# Mutations in a minibinder against bacterial dTTP/UTP pyrophosphatase

The starting design was a helical minibinder of 80 residues that met its target, a bacterial dTTP/UTP pyrophosphatase, mainly through its first and fourth helices. All structures and binding outcomes described here were computed, and none was measured.

Target sequence: MSKLVLASASPRRRELLARLGLPFTIQPSRIDESVYRHLPPAARVEALALAKARAVAAGLTDALVLGADTLVVCEGRVLGKPDSPAAAARMLAFLSGRTHTVYTGVAVVQAPRGPEGVTHARTAVTFRHLTPDQIEAYVATGEPLDKAGAYGIQGRGALLVAGIEGDYFNVVGLPLVQVEELLAIFGVDVWGRV

Starting binder sequence: SVDKMEFAIMLSEIAKEKLGDGEIKTPEDWLEVLKEYFKRKGRGYYSKKLDEIYEEARKKYKDPDLQMDYIYSEVRKLLR

Predicted structure:
Amino acid sequence: MSKLVLASASPRRRELLARLGLPFTIQPSRIDESVYRHLPPAARVEALALAKARAVAAGLTDALVLGADTLVVCEGRVLGKPDSPAAAARMLAFLSGRTHTVYTGVAVVQAPRGPEGVTHARTAVTFRHLTPDQIEAYVATGEPLDKAGAYGIQGRGALLVAGIEGDYFNVVGLPLVQVEELLAIFGVDVWGRV
Amino acid sequence: SVDKMEFAIMLSEIAKEKLGDGEIKTPEDWLEVLKEYFKRKGRGYYSKKLDEIYEEARKKYKDPDLQMDYIYSEVRKLLR
């Protein structure tokens, strides 16, 4: 089996991928993400996931490179990482009592320039109505500052979520079903290691 | 088959040229950008098919975001 490389620095994606029981290494990518900012969310996350996988794959041989990208969209607005605690609070107030959509793109590239697969997952997430005191307390944890939409469902951000329609793992940052489907195209038998 | 990265880059550039804020926010924006893409690729004959995909998206979904997701999914089939 070609070695598997995760082209992401996300600890959450590392933890999720590890659940598949496959050995892998981590090699984060750096790409110009602004190139794709004009695309609709599904097209954008797929393009970003593929670009990240290609960037890492170009320097490798005999490897499968997995790339991923996650966007939070509410009322047609793409919510990135907040640049301050005040920005995080404003994002959470905007999300409060609303349903937003989480898109994660995933891509697999056979290094250095072999076949590629790309797909995405979409999940609706509904927030509870949040009081200003609850928002302040959550922002004070520091948990929002490195996350799109200013929250992480896997952490204390679980308290913000009233429900989801879709894939919890997509909301965390790596839709494991789509990852398995892509790896299967490349002959990786994930089920044989379960 | 079409290079998926070239497709994404060209669409982003067309959006920047054709749309006021450069962002694809509506199914109508998406349709306009997609038609221009295929025209530049010498495949302007897809213009009618794109209209059909757009109308089907509107019949199938009331939510513009779901309409845009549907259009993307159908257009990917044309790139194969």

Binder helix 1 lay along a mostly helical stretch of the target, from Val35 to Arg54. In the following binder loop, the backbones of Gly22 and Ile24 hydrogen-bonded to target His38, while binder Trp30 and Met68 rested against target Pro40. From helix 4, Asp69 and Arg76 formed salt bridges with target Arg122 and Glu46, respectively.

Each mutant was made from the baseline, meaning the best design up to that point, and compared with it.

## The N-terminal loop and helix 1

The first mutation was Asp3 to Asn, in the binder's opening loop, where the aspartate formed a salt bridge with target Arg54. Predicted affinity fell, and the starting design remained the baseline. The neutral amide only grazed Arg54, and binder Asp69 stopped packing against target Tyr103. Either loss may have mattered in this particular background, so the result did not establish a general need for an acid here.

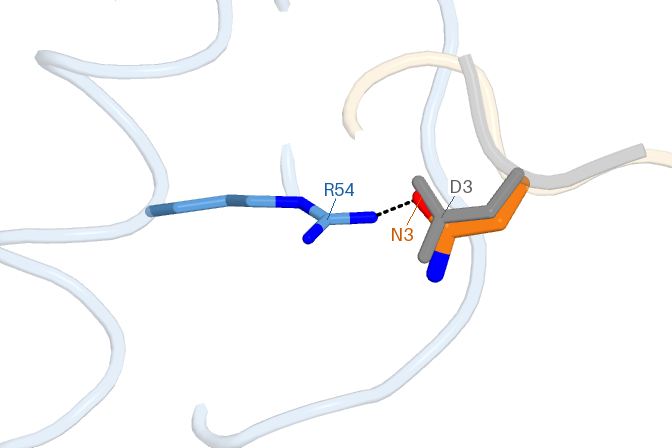
Binder Asp3 to Asn near target Arg54, with the old side chain in gray, the new one in orange and the target residue in blue. In every panel, a dashed line is a polar contact in that particular model; the description keeps to bonds found in a majority of the models.

Ile9 to Asp changed a helix 1 residue that made only glancing contact with target Val35 and Tyr36. The mutant became the baseline, as predicted affinity rose. Asp9 hydrogen-bonded to Tyr36, and binder Ile24 gained contact with target Leu39, although binder Ser12 lost its hydrogen bond to the Val35 backbone. A carboxylate able to accept a bond from the tyrosine hydroxyl probably suited this spot better than a hydrophobic group with little to lean on.

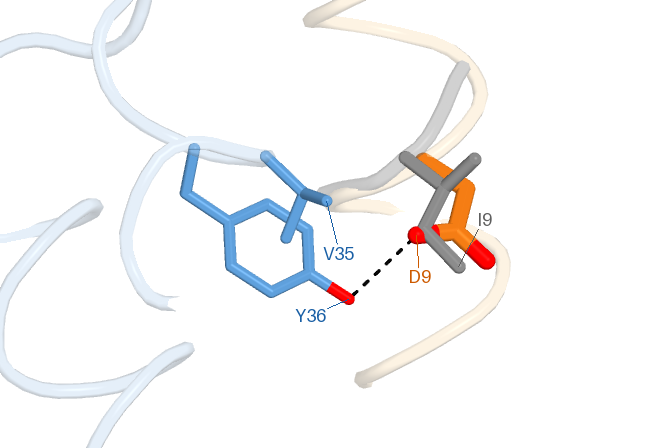
Binder Ile9 to Asp, with target Val35 and Tyr36.

Asp3 to Asn was then made in the design carrying Asp9, where Asp3 still paired with target Arg54. This time predicted affinity held about level, and the mutation was not kept. Asn3 had no lasting target contact, and some packing against target Leu39 and Leu50 disappeared. New bonds from binder Gly20 to target His38 and from binder Asp21 to target Arg37 may have compensated.

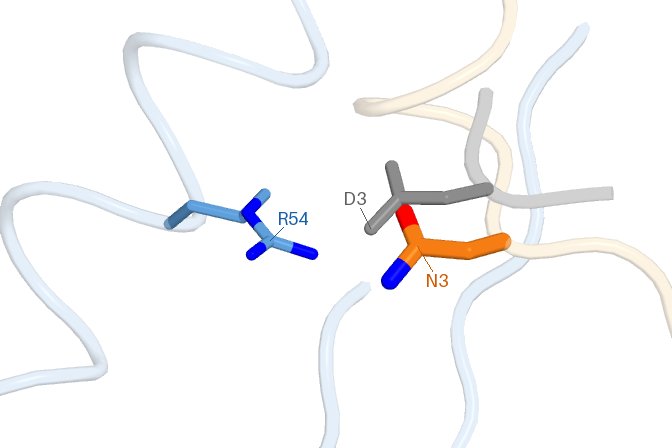
Binder Asp3 to Asn, shown beside target Arg54.

Met5 to Asp replaced a helix 1 side chain nestled among target Tyr36, Leu50, Ala51 and Arg54. It lowered predicted affinity, so Met5 stayed. Asp5 formed a salt bridge with Arg54 but reached none of the others, while binder Asp3 lost its own bridge and binder Lys4 left target Leu50 and Val118. The short acid apparently traded one charge pair for another and uncovered a nonpolar patch that little else in this baseline could fill.

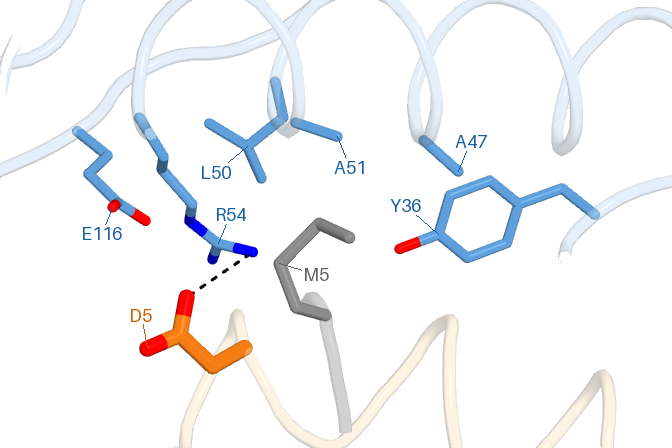
Binder Met5 to Asp among target Tyr36, Ala47, Leu50, Ala51 and Arg54.

## Helices 2 and 4

In binder helix 2, Trp30 to Leu removed an indole ring that lay against target Pro40 and Ala43. Predicted affinity dropped, and the tryptophan was retained. Leu30 scarcely reached Pro40, and binder Asp69 no longer packed against target Arg122. Leucine is also hydrophobic, but it probably lacked the reach and flat face that let tryptophan cover a proline ring.

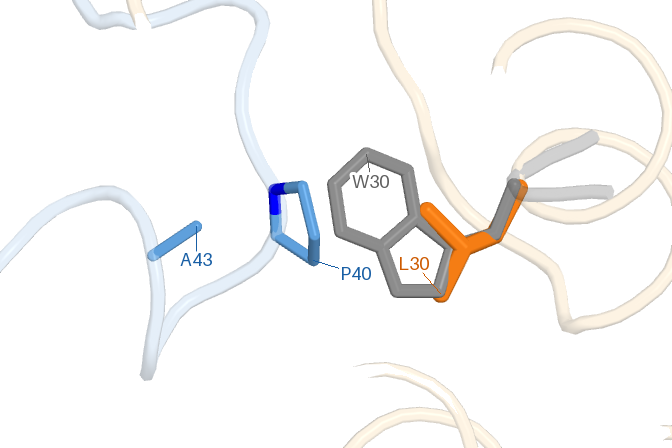
Binder Trp30 to Leu, with target Pro40 and Ala43.

Asp69 to Asn altered a helix 4 residue that, in this baseline, hydrogen-bonded to target His120, formed a salt bridge with target Arg122 and packed against both. The result was a fall in predicted affinity, leaving the baseline as it was. Asn69 kept only the hydrogen bond. Because the two side chains are nearly the same size, the missing charge opposite Arg122 was the likely cause.

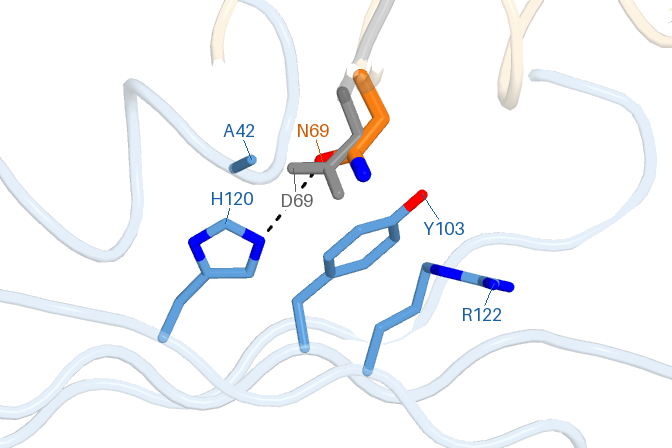
Binder Asp69 to Asn near target Ala42, Tyr103, His120 and Arg122.

## Around helix 1, and out to helix 3

Asp3 to Ser put a small hydroxyl side chain in place of the binder's salt-bridge partner for target Arg54. Predicted affinity hardly moved, and Asp3 remained. Ser3 merely brushed target Arg54 and Glu116. Some contacts with target His38, Leu39 and Leu50 were lost, while binder Gly20 and Asp21 again bonded to target His38 and Arg37. The bridge from position 3 appeared dispensable in this background.

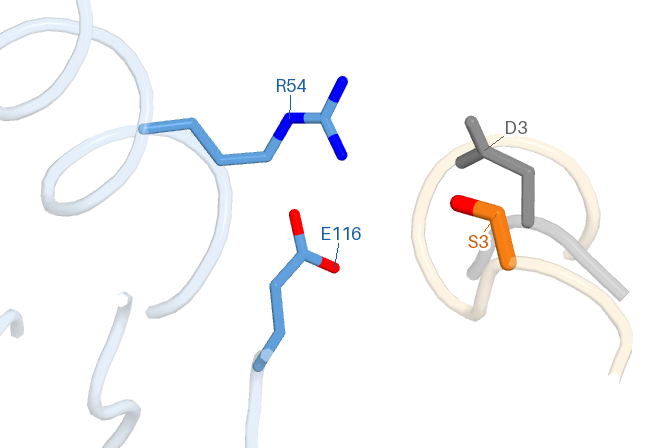
Binder Asp3 to Ser, with target Arg54 and Glu116.

Ser12 to Phe enlarged a helix 1 residue that lightly touched target Val35, Tyr36, His38 and Leu39. Predicted affinity fell sharply, and the mutant was dropped. Phe12 packed against His38 and made a backbone hydrogen bond to it, but binder Lys16 and Gly22 lost their interactions with that histidine. The bond from binder Asp9 to target Tyr36 also broke. The ring was probably too bulky to fit without displacing its neighbours.

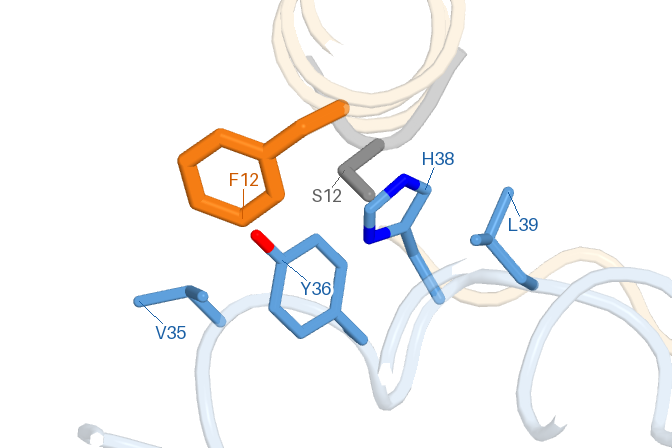
Binder Ser12 to Phe beside target Val35, Tyr36, His38 and Leu39.

Ser47 to Gly, in binder helix 3, involved a residue with no consistent contact with the target. Predicted affinity was essentially unchanged, and the serine stayed. Gly47 did not engage the target either. Glycine can destabilize a helix, but any such effect seemed not to reach the modelled interface.

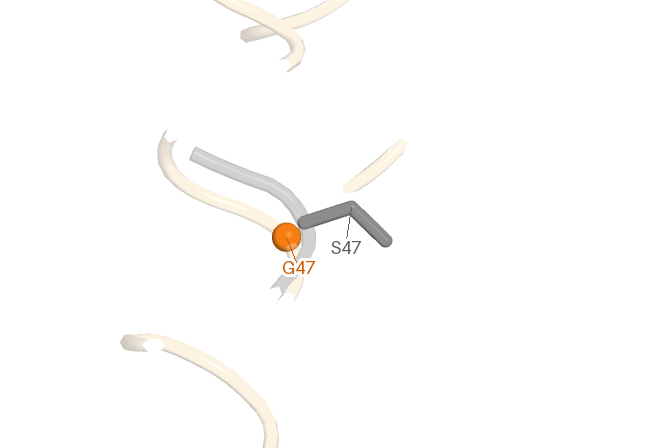
Binder Ser47 to Gly, with no target residue near enough to be drawn.

Back in helix 1, Ala8 to Tyr replaced a methyl group that rested on target Tyr36. Predicted affinity rose, and Tyr8 joined Asp9 in the baseline. The tyrosine spread across target Tyr36, Leu39, Glu46 and Ala47 and hydrogen-bonded to Glu46, while binder Met5 also reached Ala47. The ring likely filled space that alanine had left empty, with a polar partner available for its hydroxyl. This apparently outweighed some packing lost at target Leu50 and Arg122.

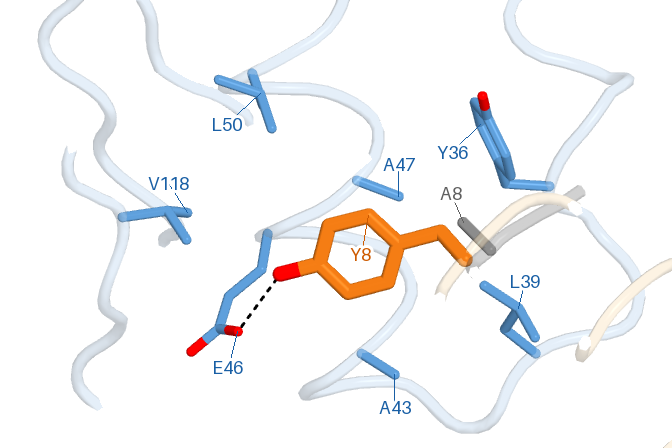
Binder Ala8 to Tyr among target residues including Tyr36, Leu39, Glu46 and Ala47.

Met5 to Arg introduced a positive charge where the binder now touched target Tyr36, Ala47, Leu50, Ala51 and Arg54. There was little change in predicted affinity, and Met5 was kept. Arg5 packed only against Arg54, bringing like charges together, so its own contacts did not explain the tolerance. Binder Tyr8 extended to target Leu50 and may have covered for the methionine. Since the aspartate mutant had lacked Tyr8, the two replacements at position 5 were not directly comparable.

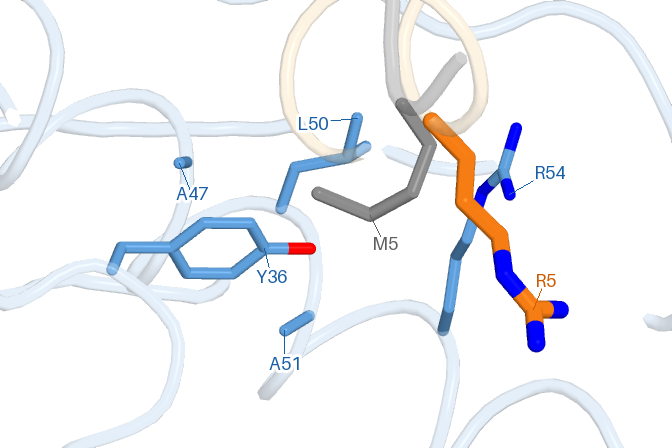
Binder Met5 to Arg, with target Tyr36, Ala47, Leu50, Ala51 and Arg54.

## The edges of the interface

Asp65 to Gln lengthened and neutralized a helix 4 side chain that only skimmed target Gly76. A rise in predicted affinity followed, and Gln65 was carried forward with Tyr8 and Asp9. It packed against target Pro41 and hydrogen-bonded to target Tyr103, and binder Asp69 regained its packing against target Arg122. The added reach probably brought the amide to partners that aspartate had missed, although removing the charge may also have helped.

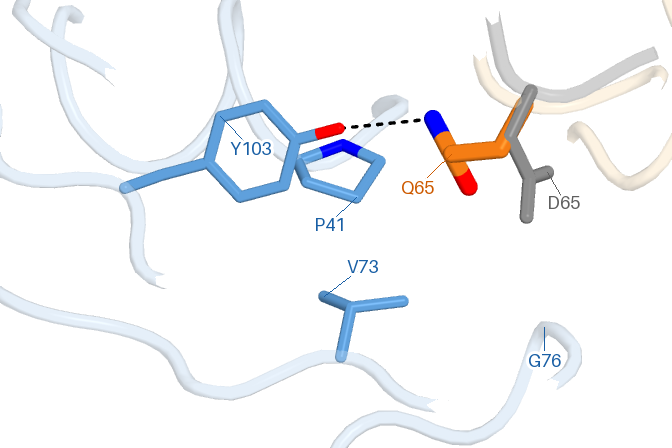
Binder Asp65 to Gln near target Pro41, Val73, Gly76 and Tyr103.

Asp3 to Lys reversed the charge of the binder residue paired with target Arg54. Predicted affinity stayed about the same, so the baseline stood. Lys3 found no stable partner. Packing against target Leu39 was lost, while the binder gained contacts with target His38 and Leu50. A lysine on a terminal loop could presumably turn away from the arginine at little cost.

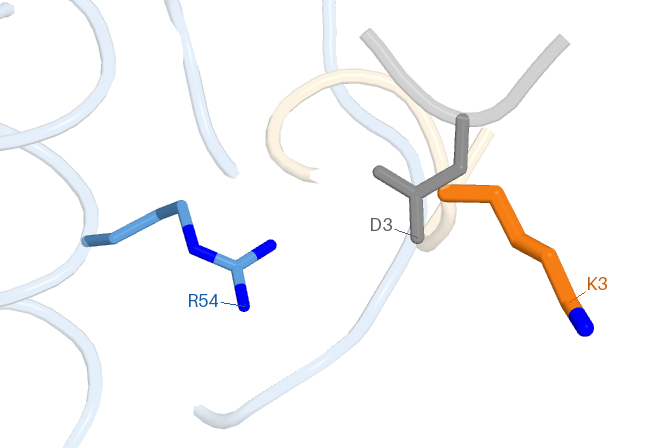
Binder Asp3 to Lys, shown with target Arg54.

Lys16 to Tyr exchanged a helix 1 residue that leaned on target His38. The mutant roughly matched the baseline in predicted affinity and was not adopted. Tyr16 leaned on the same histidine, and gains at target Val35, His38 and Leu50 came with losses at Leu39. The lysine's hydrocarbon stem and the aromatic ring seemed to serve about equally well.

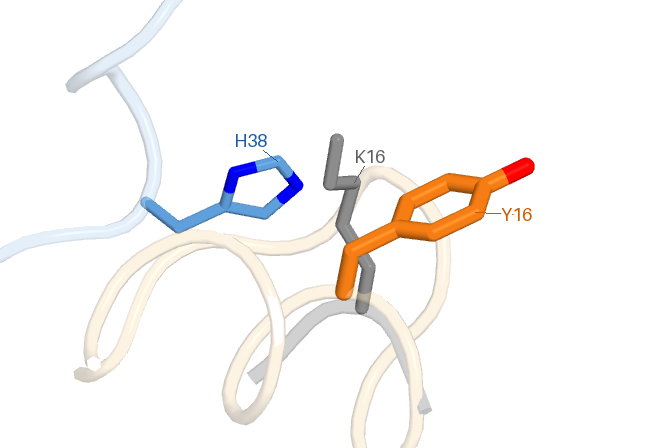
Binder Lys16 to Tyr beside target His38.

Leu11 to Ile moved the branch point of a helix 1 side chain lying against target Leu39. Predicted affinity showed no clear shift, and Leu11 remained. Ile11 preserved that contact, which may explain the tolerance. Binder Tyr8 and Asp9 lost their interactions with target Tyr36, however, and the contacts did not make clear why this cost so little.

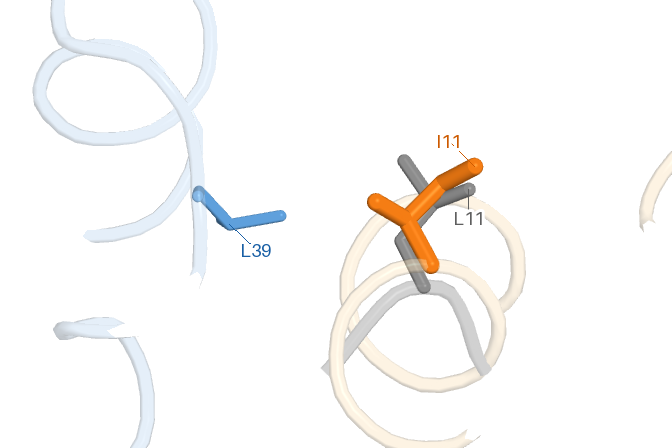
Binder Leu11 to Ile, with target Leu39.

## The complete interface

The best design combined Ile9 to Asp, Ala8 to Tyr and Asp65 to Gln. Its predicted affinity was far above that of the starting design, and its interface was modelled with confidence.

Final binder sequence: SVDKMEFYDMLSEIAKEKLGDGEIKTPEDWLEVLKEYFKRKGRGYYSKKLDEIYEEARKKYKDPQLQMDYIYSEVRKLLR

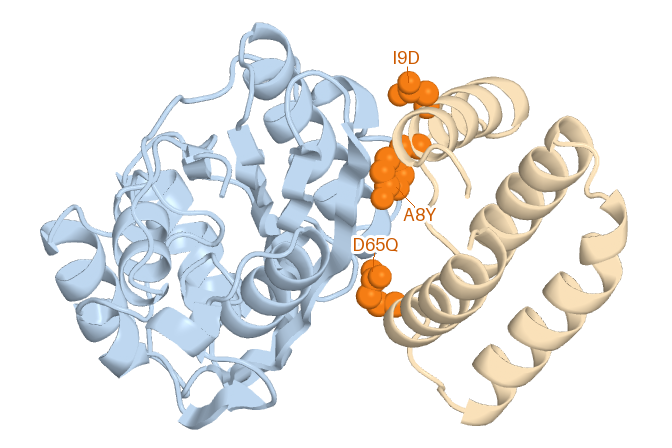
The whole final complex, with the target in pale blue, the binder in pale orange and the side chains that differ from the start as orange spheres.

Along binder helix 1, the predictions favored a large aromatic with a polar tip at position 8, spanning target Tyr36, Leu39 and Ala47 and bonding to Glu46. They also favored a short hydrogen-bond acceptor at position 9, facing Tyr36. Elsewhere on the binder, they preferred a broad ring at 30 over target Pro40, a longer neutral polar side chain at 65 reaching target Pro41 and Tyr103, and an acid at 69 opposite target Arg122. The binder loop's backbone bonds to target His38, and the bonds from binder Tyr72 and Arg76 to target Glu46, were present in both the starting and final designs, but those residues were never mutated.

The predictions argued against a bulky ring at binder position 12, a smaller side chain at 30, loss of the charge at 69 and, at least without Tyr8, an aspartate in place of Met5. Positions 11, 16 and 47 tolerated the replacements tried, as did position 3 once Asp9 was present. Overall, predicted affinity rose where a lightly engaged binder residue gave way to one that could hydrogen-bond to a nearby target residue while leaving most surrounding contacts intact.